User: The target is a bacterial DUF6036 domain-containing protein.

Target sequence: MQLFEPIFHALEAGRVRYVAVGGIATVLHGVIRLTRDVDLVVDLEPAEARRAVGVLTALGYAPAVPVPAEAFADPTQRAAWAREKQMVVLSFRDQRGYVAVDLFVAYPMDFEELWNRSVVMMAGETAIRVASLDDLIQLKRTAGRPQDLLDVERLEQIRGMRSR

Starting minibinder: MKDKLTKKDAKAFKKVYKKVQKWIEKKNGKDVTEKSIKKEVKKHVKDDHDYYPYVVDLAVLALLALLARLK

In silico complex, binder last:
């Protein structure tokens, strides 16, 4: 059974402008820990955001809260969610519920810089666009939750090894 | 995160990842393919229905990324 690879395959085939962050990016950089989330920063330009939602919808993913999936592409709606609901991500799930695909409703850092610094990792023949090690560390320090700070510790060790 | 990972799931992931990582490194990546990684991962995960799919799939994904870094 494939859960993670099909998501990235579809995002790449659909030419979605995304960068993987959070736990999945942490694991892909070499930290050995389990996650059930695919955290994505996507280009929030309405046409690009609509493309991202369209890809997830075609895979059978739908919002985990009672909002229309297509509302994600509306910047006024996203701003209202962030302000009124304290929403950081809109989570998408399929019927199986094994994986949550989380889309940031607002940029946690400048998107074009995150995109330009991102790295493409190959998992077999599937390309996965992942936040740079430096950006991933910065994002986790800003988030600052206990698990994020543990991840930073390991990511800093990996960064030290790579710069030798 | 709404859906908490169990300690059982987390332990299973670490065990399989480390065993297959060691297997890849012993071979220095030689003749290691996506197919052989999938096969090797499945050898080390109990057929426990509740956590098997995402533990196996994440392990395979992460080990393929590791393999690419070795090359």

Reply: The structures and binding effects discussed here are plausible, but all are computed predictions, not measurements.

User: Binder Leu5 sits in a loop against target Leu34, Thr35 and Arg36. What does L5G do?

Reply: Predicted binding is essentially unchanged, so Leu5 stays. Glycine keeps no steady contact, suggesting that this side chain contributes little.

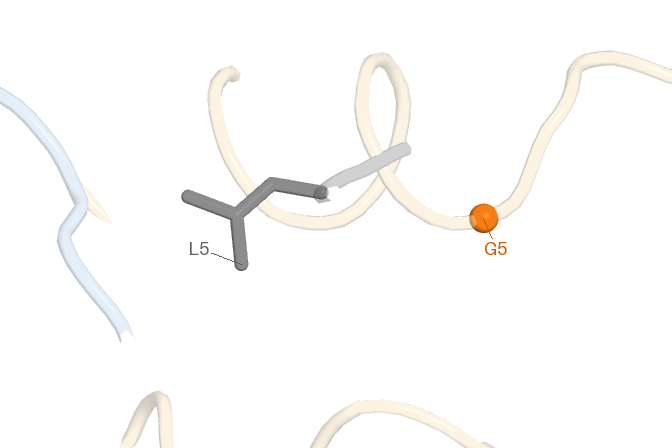
L5G with the old binder overlaid on the new pose, old residue gray and new orange; target residues, otherwise blue, are too distant to appear. Throughout, dashed lines are the polar contacts of just the one model drawn; the text follows the consensus of the predictions, so the two can differ.

User: What about Q21V? Gln21, in the binder's first helix, just grazes target Ile32.

Reply: The modelled interaction gets weaker, and the substitution is dropped. Val21 has no steady contact. Elsewhere, some contacts form, while binder Leu61 and Leu64 lose target Glu5 and Gly124. Valine's poor helix propensity may matter, but the contacts give no clear explanation.

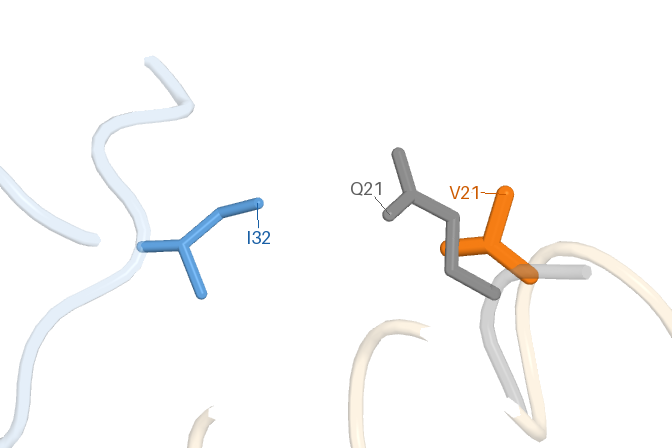
Q21V beside target Ile32.

User: In the binder's third helix, Ala65 lightly touches target Leu28, Met122 and Ala123. How does A65V fare?

Reply: Predicted binding is improved, making this the best design so far. Val65 packs against target Leu28, Met121 and Ala123. Its extra methyl groups probably fill hydrophobic space that alanine leaves open.

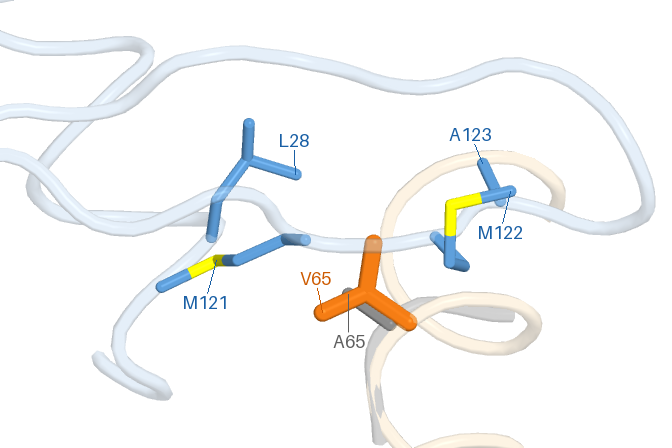
A65V with target Leu28, Met121, Met122 and Ala123.

User: Further along that helix, Ala68 rests on target Met122. What happens with A68N?

Reply: The calculation shows no real preference, so alanine remains. Asn68 also rests on Met122, and its amide finds no hydrogen bond to the target.

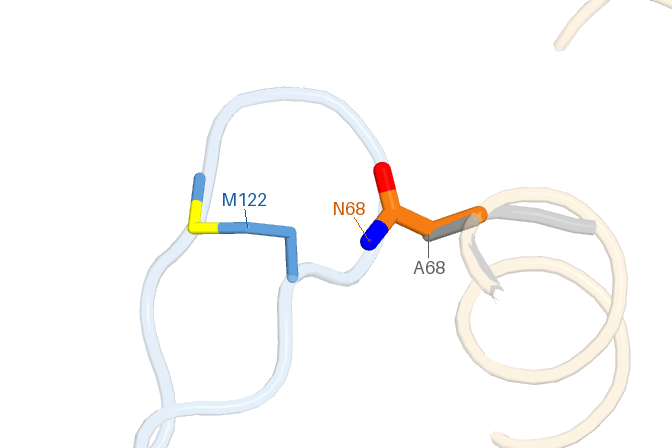
A68N beside target Met122.

User: Take K4R+F13M+E34D+R69H. Binder Lys4 and Glu34 brush target Arg36 and Gly124, respectively. Phe13 lies against target Ile32, Arg33 and Leu34, while Arg69 hydrogen-bonds to the backbone of target Leu28, near the like-charged Arg162.

Reply: This mutant is strongly disfavored by the calculation and is discarded. Met13 keeps the same partners and Asp34 remains marginal, while Arg4 and His69 make no steady contact. Losing the hydrogen bond at 69 or the aromatic ring at 13 could be costly, but no substitution can be singled out.

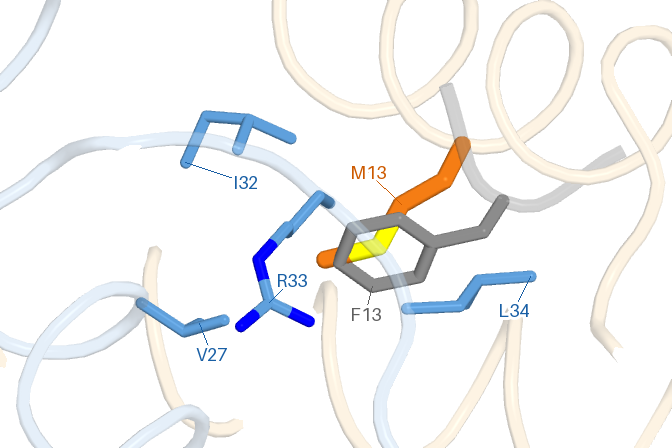
F13M with target Val27, Ile32, Arg33 and Leu34.

User: Tyr54, early in the binder's third helix, contacts target Leu34 and Arg36. What does Y54L do?

Reply: The modelled interaction gets stronger, and Leu54 joins Val65 in the best design so far. Leucine keeps both partners and adds target Leu3 and Phe4, while binder Tyr51 gains a hydrogen bond to Arg36. A compact aliphatic side chain seems to fit this largely hydrophobic spot better than a phenol ring.

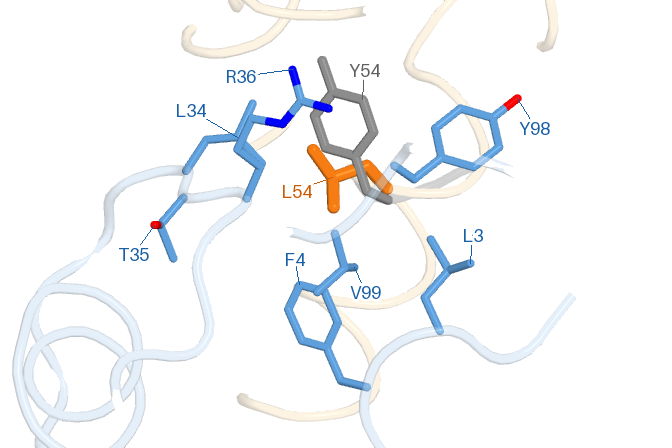
Y54L amid target Leu3, Phe4, Leu34, Arg36 and Tyr98.

User: On that background, what about A68N, with binder Ala68 still against target Met122?

Reply: Again, predicted binding hardly moves, and alanine is kept. Asparagine simply takes over the same contact.

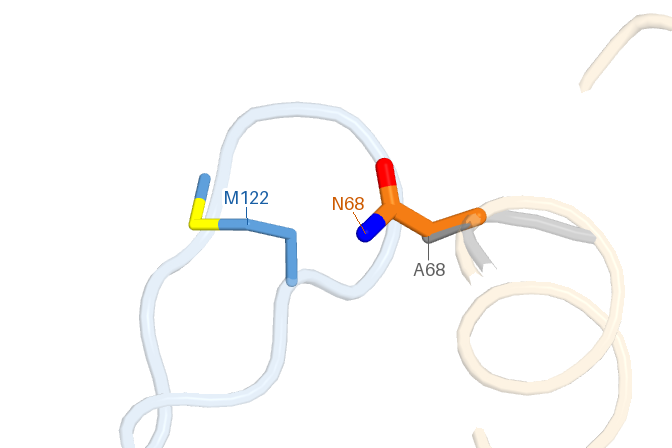
A68N next to target Met122.

User: Binder Leu54 now touches target Leu3, Phe4, Leu34 and Arg36. How does L54I compare?

Reply: The two are about level in the calculation, so leucine stays. Ile54 keeps Phe4 and Arg36 but trades the target leucines for Tyr98, and binder Asp3 loses its salt bridge to target Arg93. Either aliphatic shape appears acceptable, perhaps because both reach Phe4.

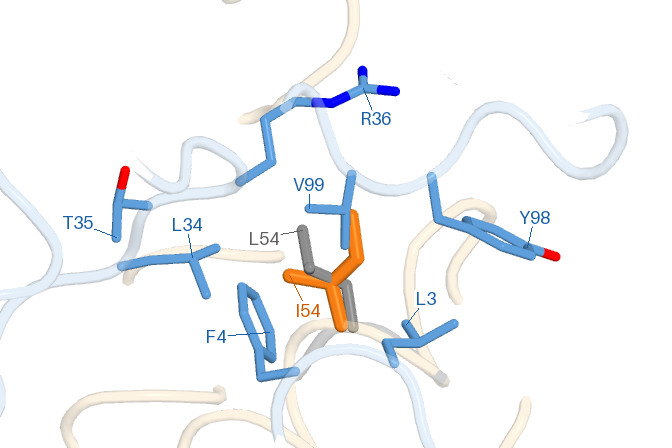
L54I amid target Leu3, Phe4, Leu34, Arg36 and Tyr98.

User: One helical turn on, Leu58 nestles among target Phe4, Val27, Leu34 and Thr35. What about L58W?

Reply: Predicted binding is sharply reduced, and Leu58 is retained. Tryptophan adds target Ile24 and a hydrogen bond to the Thr35 backbone. However, binder Leu54 and Val55 lose target Leu34, and binder Lys14 loses target Ile32. The bulky ring probably pries its neighbors away, at a cost its own contacts cannot repay.

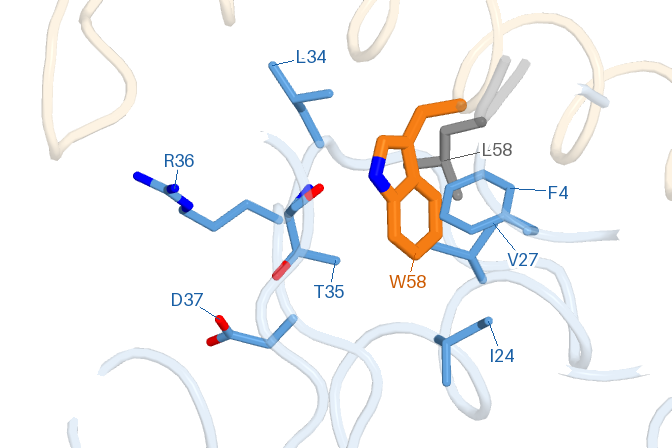
L58W with target Phe4, Ile24, Val27, Leu34 and Thr35.

User: Leu61, on the same helix face, meets target Phe4, Glu5, Leu28, Ala123 and Ile128. And L61F?

Reply: It leaves the modelled interaction about as strong and is not adopted. Phe61 also reaches target Phe8 and Ile24, but binder Asp57 loses its packing on target Phe4, binder Leu58 loses target Val27, and the Asp3 salt bridge disappears. Gains and losses may cancel.

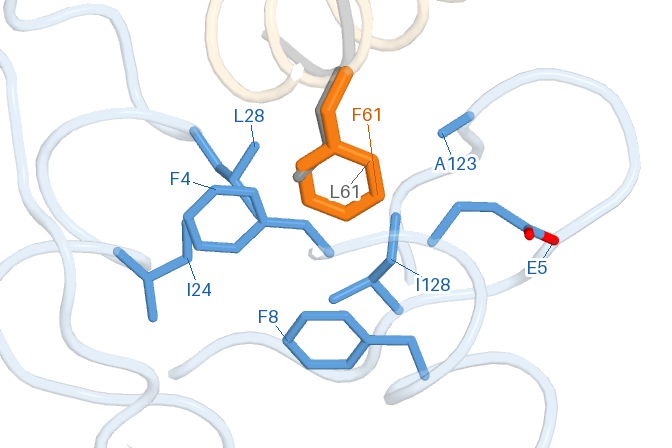
L61F with target Phe4, Phe8, Ile24, Leu28 and Ile128.

User: What does R69K do? Binder Arg69 hydrogen-bonds to the target's Leu28 backbone, close to target Arg162.

Reply: Predicted binding holds steady, so arginine stays. Lys69 preserves the hydrogen bond and adds contact with target Met121, though it too places positive charge near Arg162. Either long donor seems to serve.

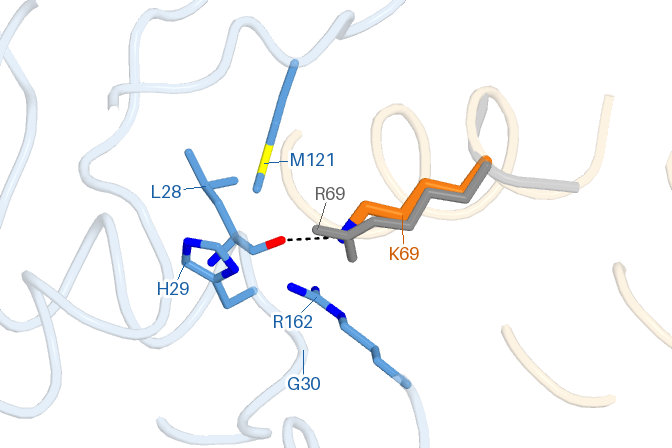
R69K with target Leu28, Met121 and Arg162.

User: In the binder's opening loop, Lys4 only skims target Arg36. What about K4P?

Reply: The calculation is indifferent, and Lys4 remains. Proline makes no steady contact. Binder Lys2 picks up target Gly97 while Asp3 loses target Arg93, suggesting that the loop can rearrange cheaply.

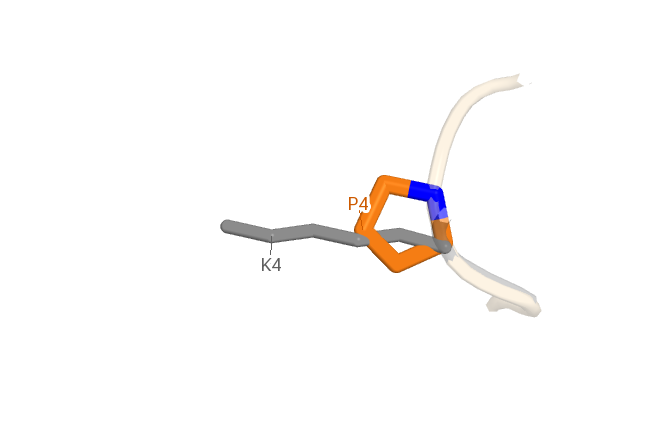
K4P, with no target residue near enough to draw.

User: How does Q21R fare, given binder Gln21's faint contact with target Ile32?

Reply: Predicted binding is much the same, so glutamine is kept. Arg21 likewise only grazes Ile32. Both are long, polar and comfortable in helices, which may be why they are interchangeable while valine is disfavored.

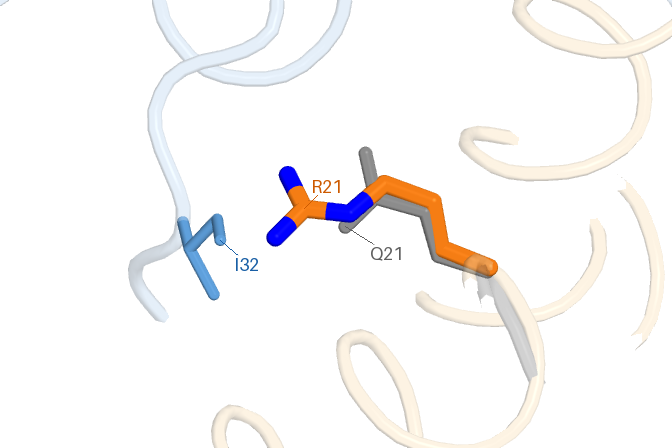
Q21R beside target Ile32.

User: Consider L5P+F13Y+Y17V+A68N. Binder Leu5 contacts target Leu34, Thr35 and Arg36; Phe13 covers target Ile32, Arg33 and Leu34; Tyr17 touches target Ile32; and Ala68 meets target Met122.

Reply: The calculation favors this mutant, which becomes the best design so far. Pro5 keeps Leu34 and Arg36, and the other new residues retain their predecessors' partners. Binder Tyr51 loses its hydrogen bond and Val65 loses target Leu28, so the contacts do not explain the gain. Proline might stiffen the loop. A68N alone is neutral, which hints at the other substitutions without isolating any.

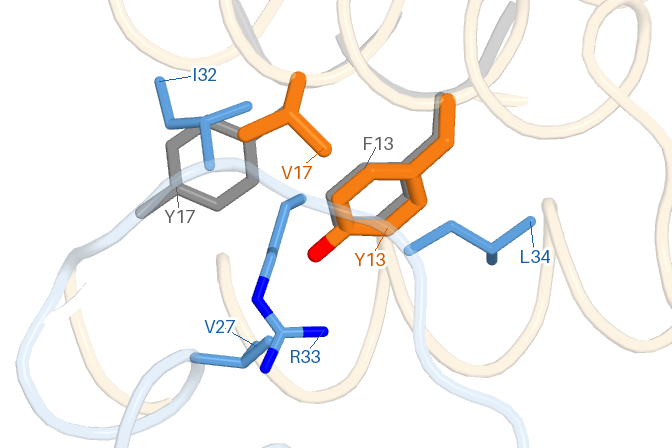
F13Y and Y17V with target Val27, Ile32, Arg33 and Leu34.

User: Binder Tyr51, in the loop before the third helix, leans on target Tyr98. What does Y51Q do?

Reply: There is no appreciable change in predicted binding, and Tyr51 stays. Glutamine also leans on Tyr98, so a ring seems unnecessary. Meanwhile, the binder's Met1 gains contact with target Arg93, and its Lys2 with target Arg36 and Gly97.

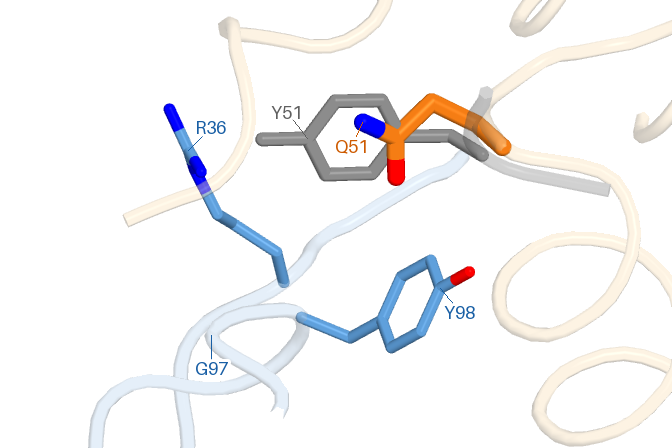
Y51Q with target Arg36, Gly97 and Tyr98.

User: What about K2P? Binder Lys2 has no lasting target contact.

Reply: The modelled interaction is similar, so lysine remains. Pro2 also stays clear of the target, which probably explains the tolerance.

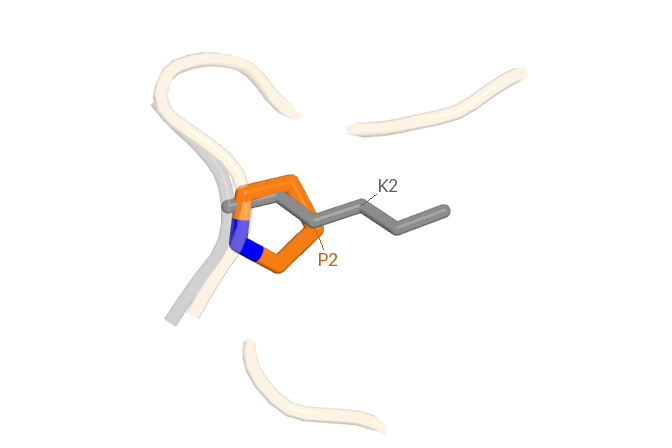
K2P, with no target residue within drawing range.

User: And D50E, where the binder's loop residue Asp50 brushes target Tyr98?

Reply: Predicted binding is about the same, and Asp50 is retained. Glutamate carries the same charge, and its extra length yields no firmer contact.

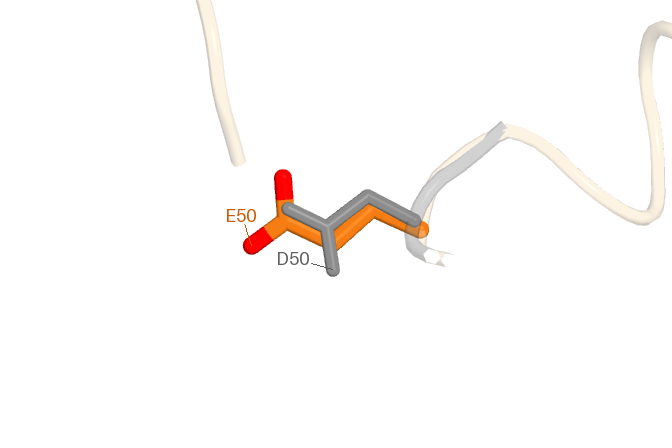
D50E, with no target residue close enough to show.

User: What about M1Q+V17I+P53Y+L58V? Binder Met1 touches target Gly97 and Tyr98, and Val17 touches target Ile32. Pro53 meets target Met1 and Tyr98, while Leu58 contacts target Phe4, Val27, Leu34 and Thr35.

Reply: The modelled interaction gets weaker, so the mutant is set aside. Ile17 keeps Ile32, but Gln1 has no steady contact, Tyr53 loses Tyr98, and Val58 loses Val27 and Thr35. Valine may underfill the site that tryptophan seems to crowd, though the combined substitutions prevent assigning blame.

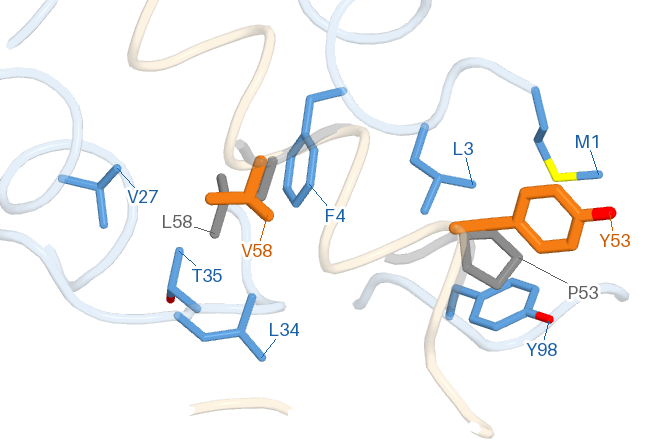
L58V and P53Y with target Met1, Phe4, Val27, Leu34, Thr35 and Tyr98.

User: Which design comes out best overall?

Reply: It is the one carrying L5P+F13Y+Y17V+Y54L+A65V+A68N. Its predicted binding is greatly improved over the start, and its interface is modelled with confidence.

Final sequence: MKDKPTKKDAKAYKKVVKKVQKWIEKKNGKDVTEKSIKKEVKKHVKDDHDYYPLVVDLAVLALLVLLNRLK

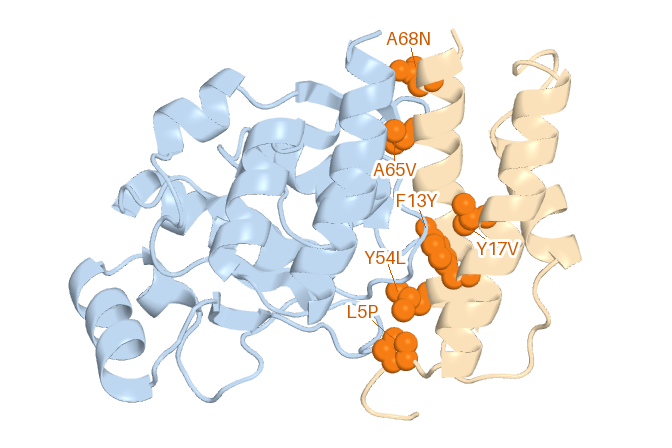
The final complex, target pale blue and binder pale orange, with side chains that differ from the start as orange spheres.

User: What does this target want from a binder?

Reply: The predictions favor a helix presenting medium-sized hydrophobic side chains to target Phe4, Val27, Leu28, Leu34 and Ala123. That means leucine or isoleucine at binder position 54, leucine at 58, leucine or phenylalanine at 61, and valine rather than alanine at 65.

Binder Asp57 hydrogen-bonds to the backbone of target Leu3 and Phe4, though no mutant tests it. Arginine or lysine at 69 can donate to the target's Leu28 backbone. On the binder's first helix, Tyr13 and Val17 cover the target loop around Ile32, but their individual value is unresolved. Binder positions 2, 4, 5, 50, 51 and 68 tolerate the changes tried.

The calculations argue against tryptophan at 58 and valine at 21 and, less certainly, against shrinking 58 or losing the hydrogen bond at 69. They favor a side chain that fills its space while leaving its neighbors in contact with the target.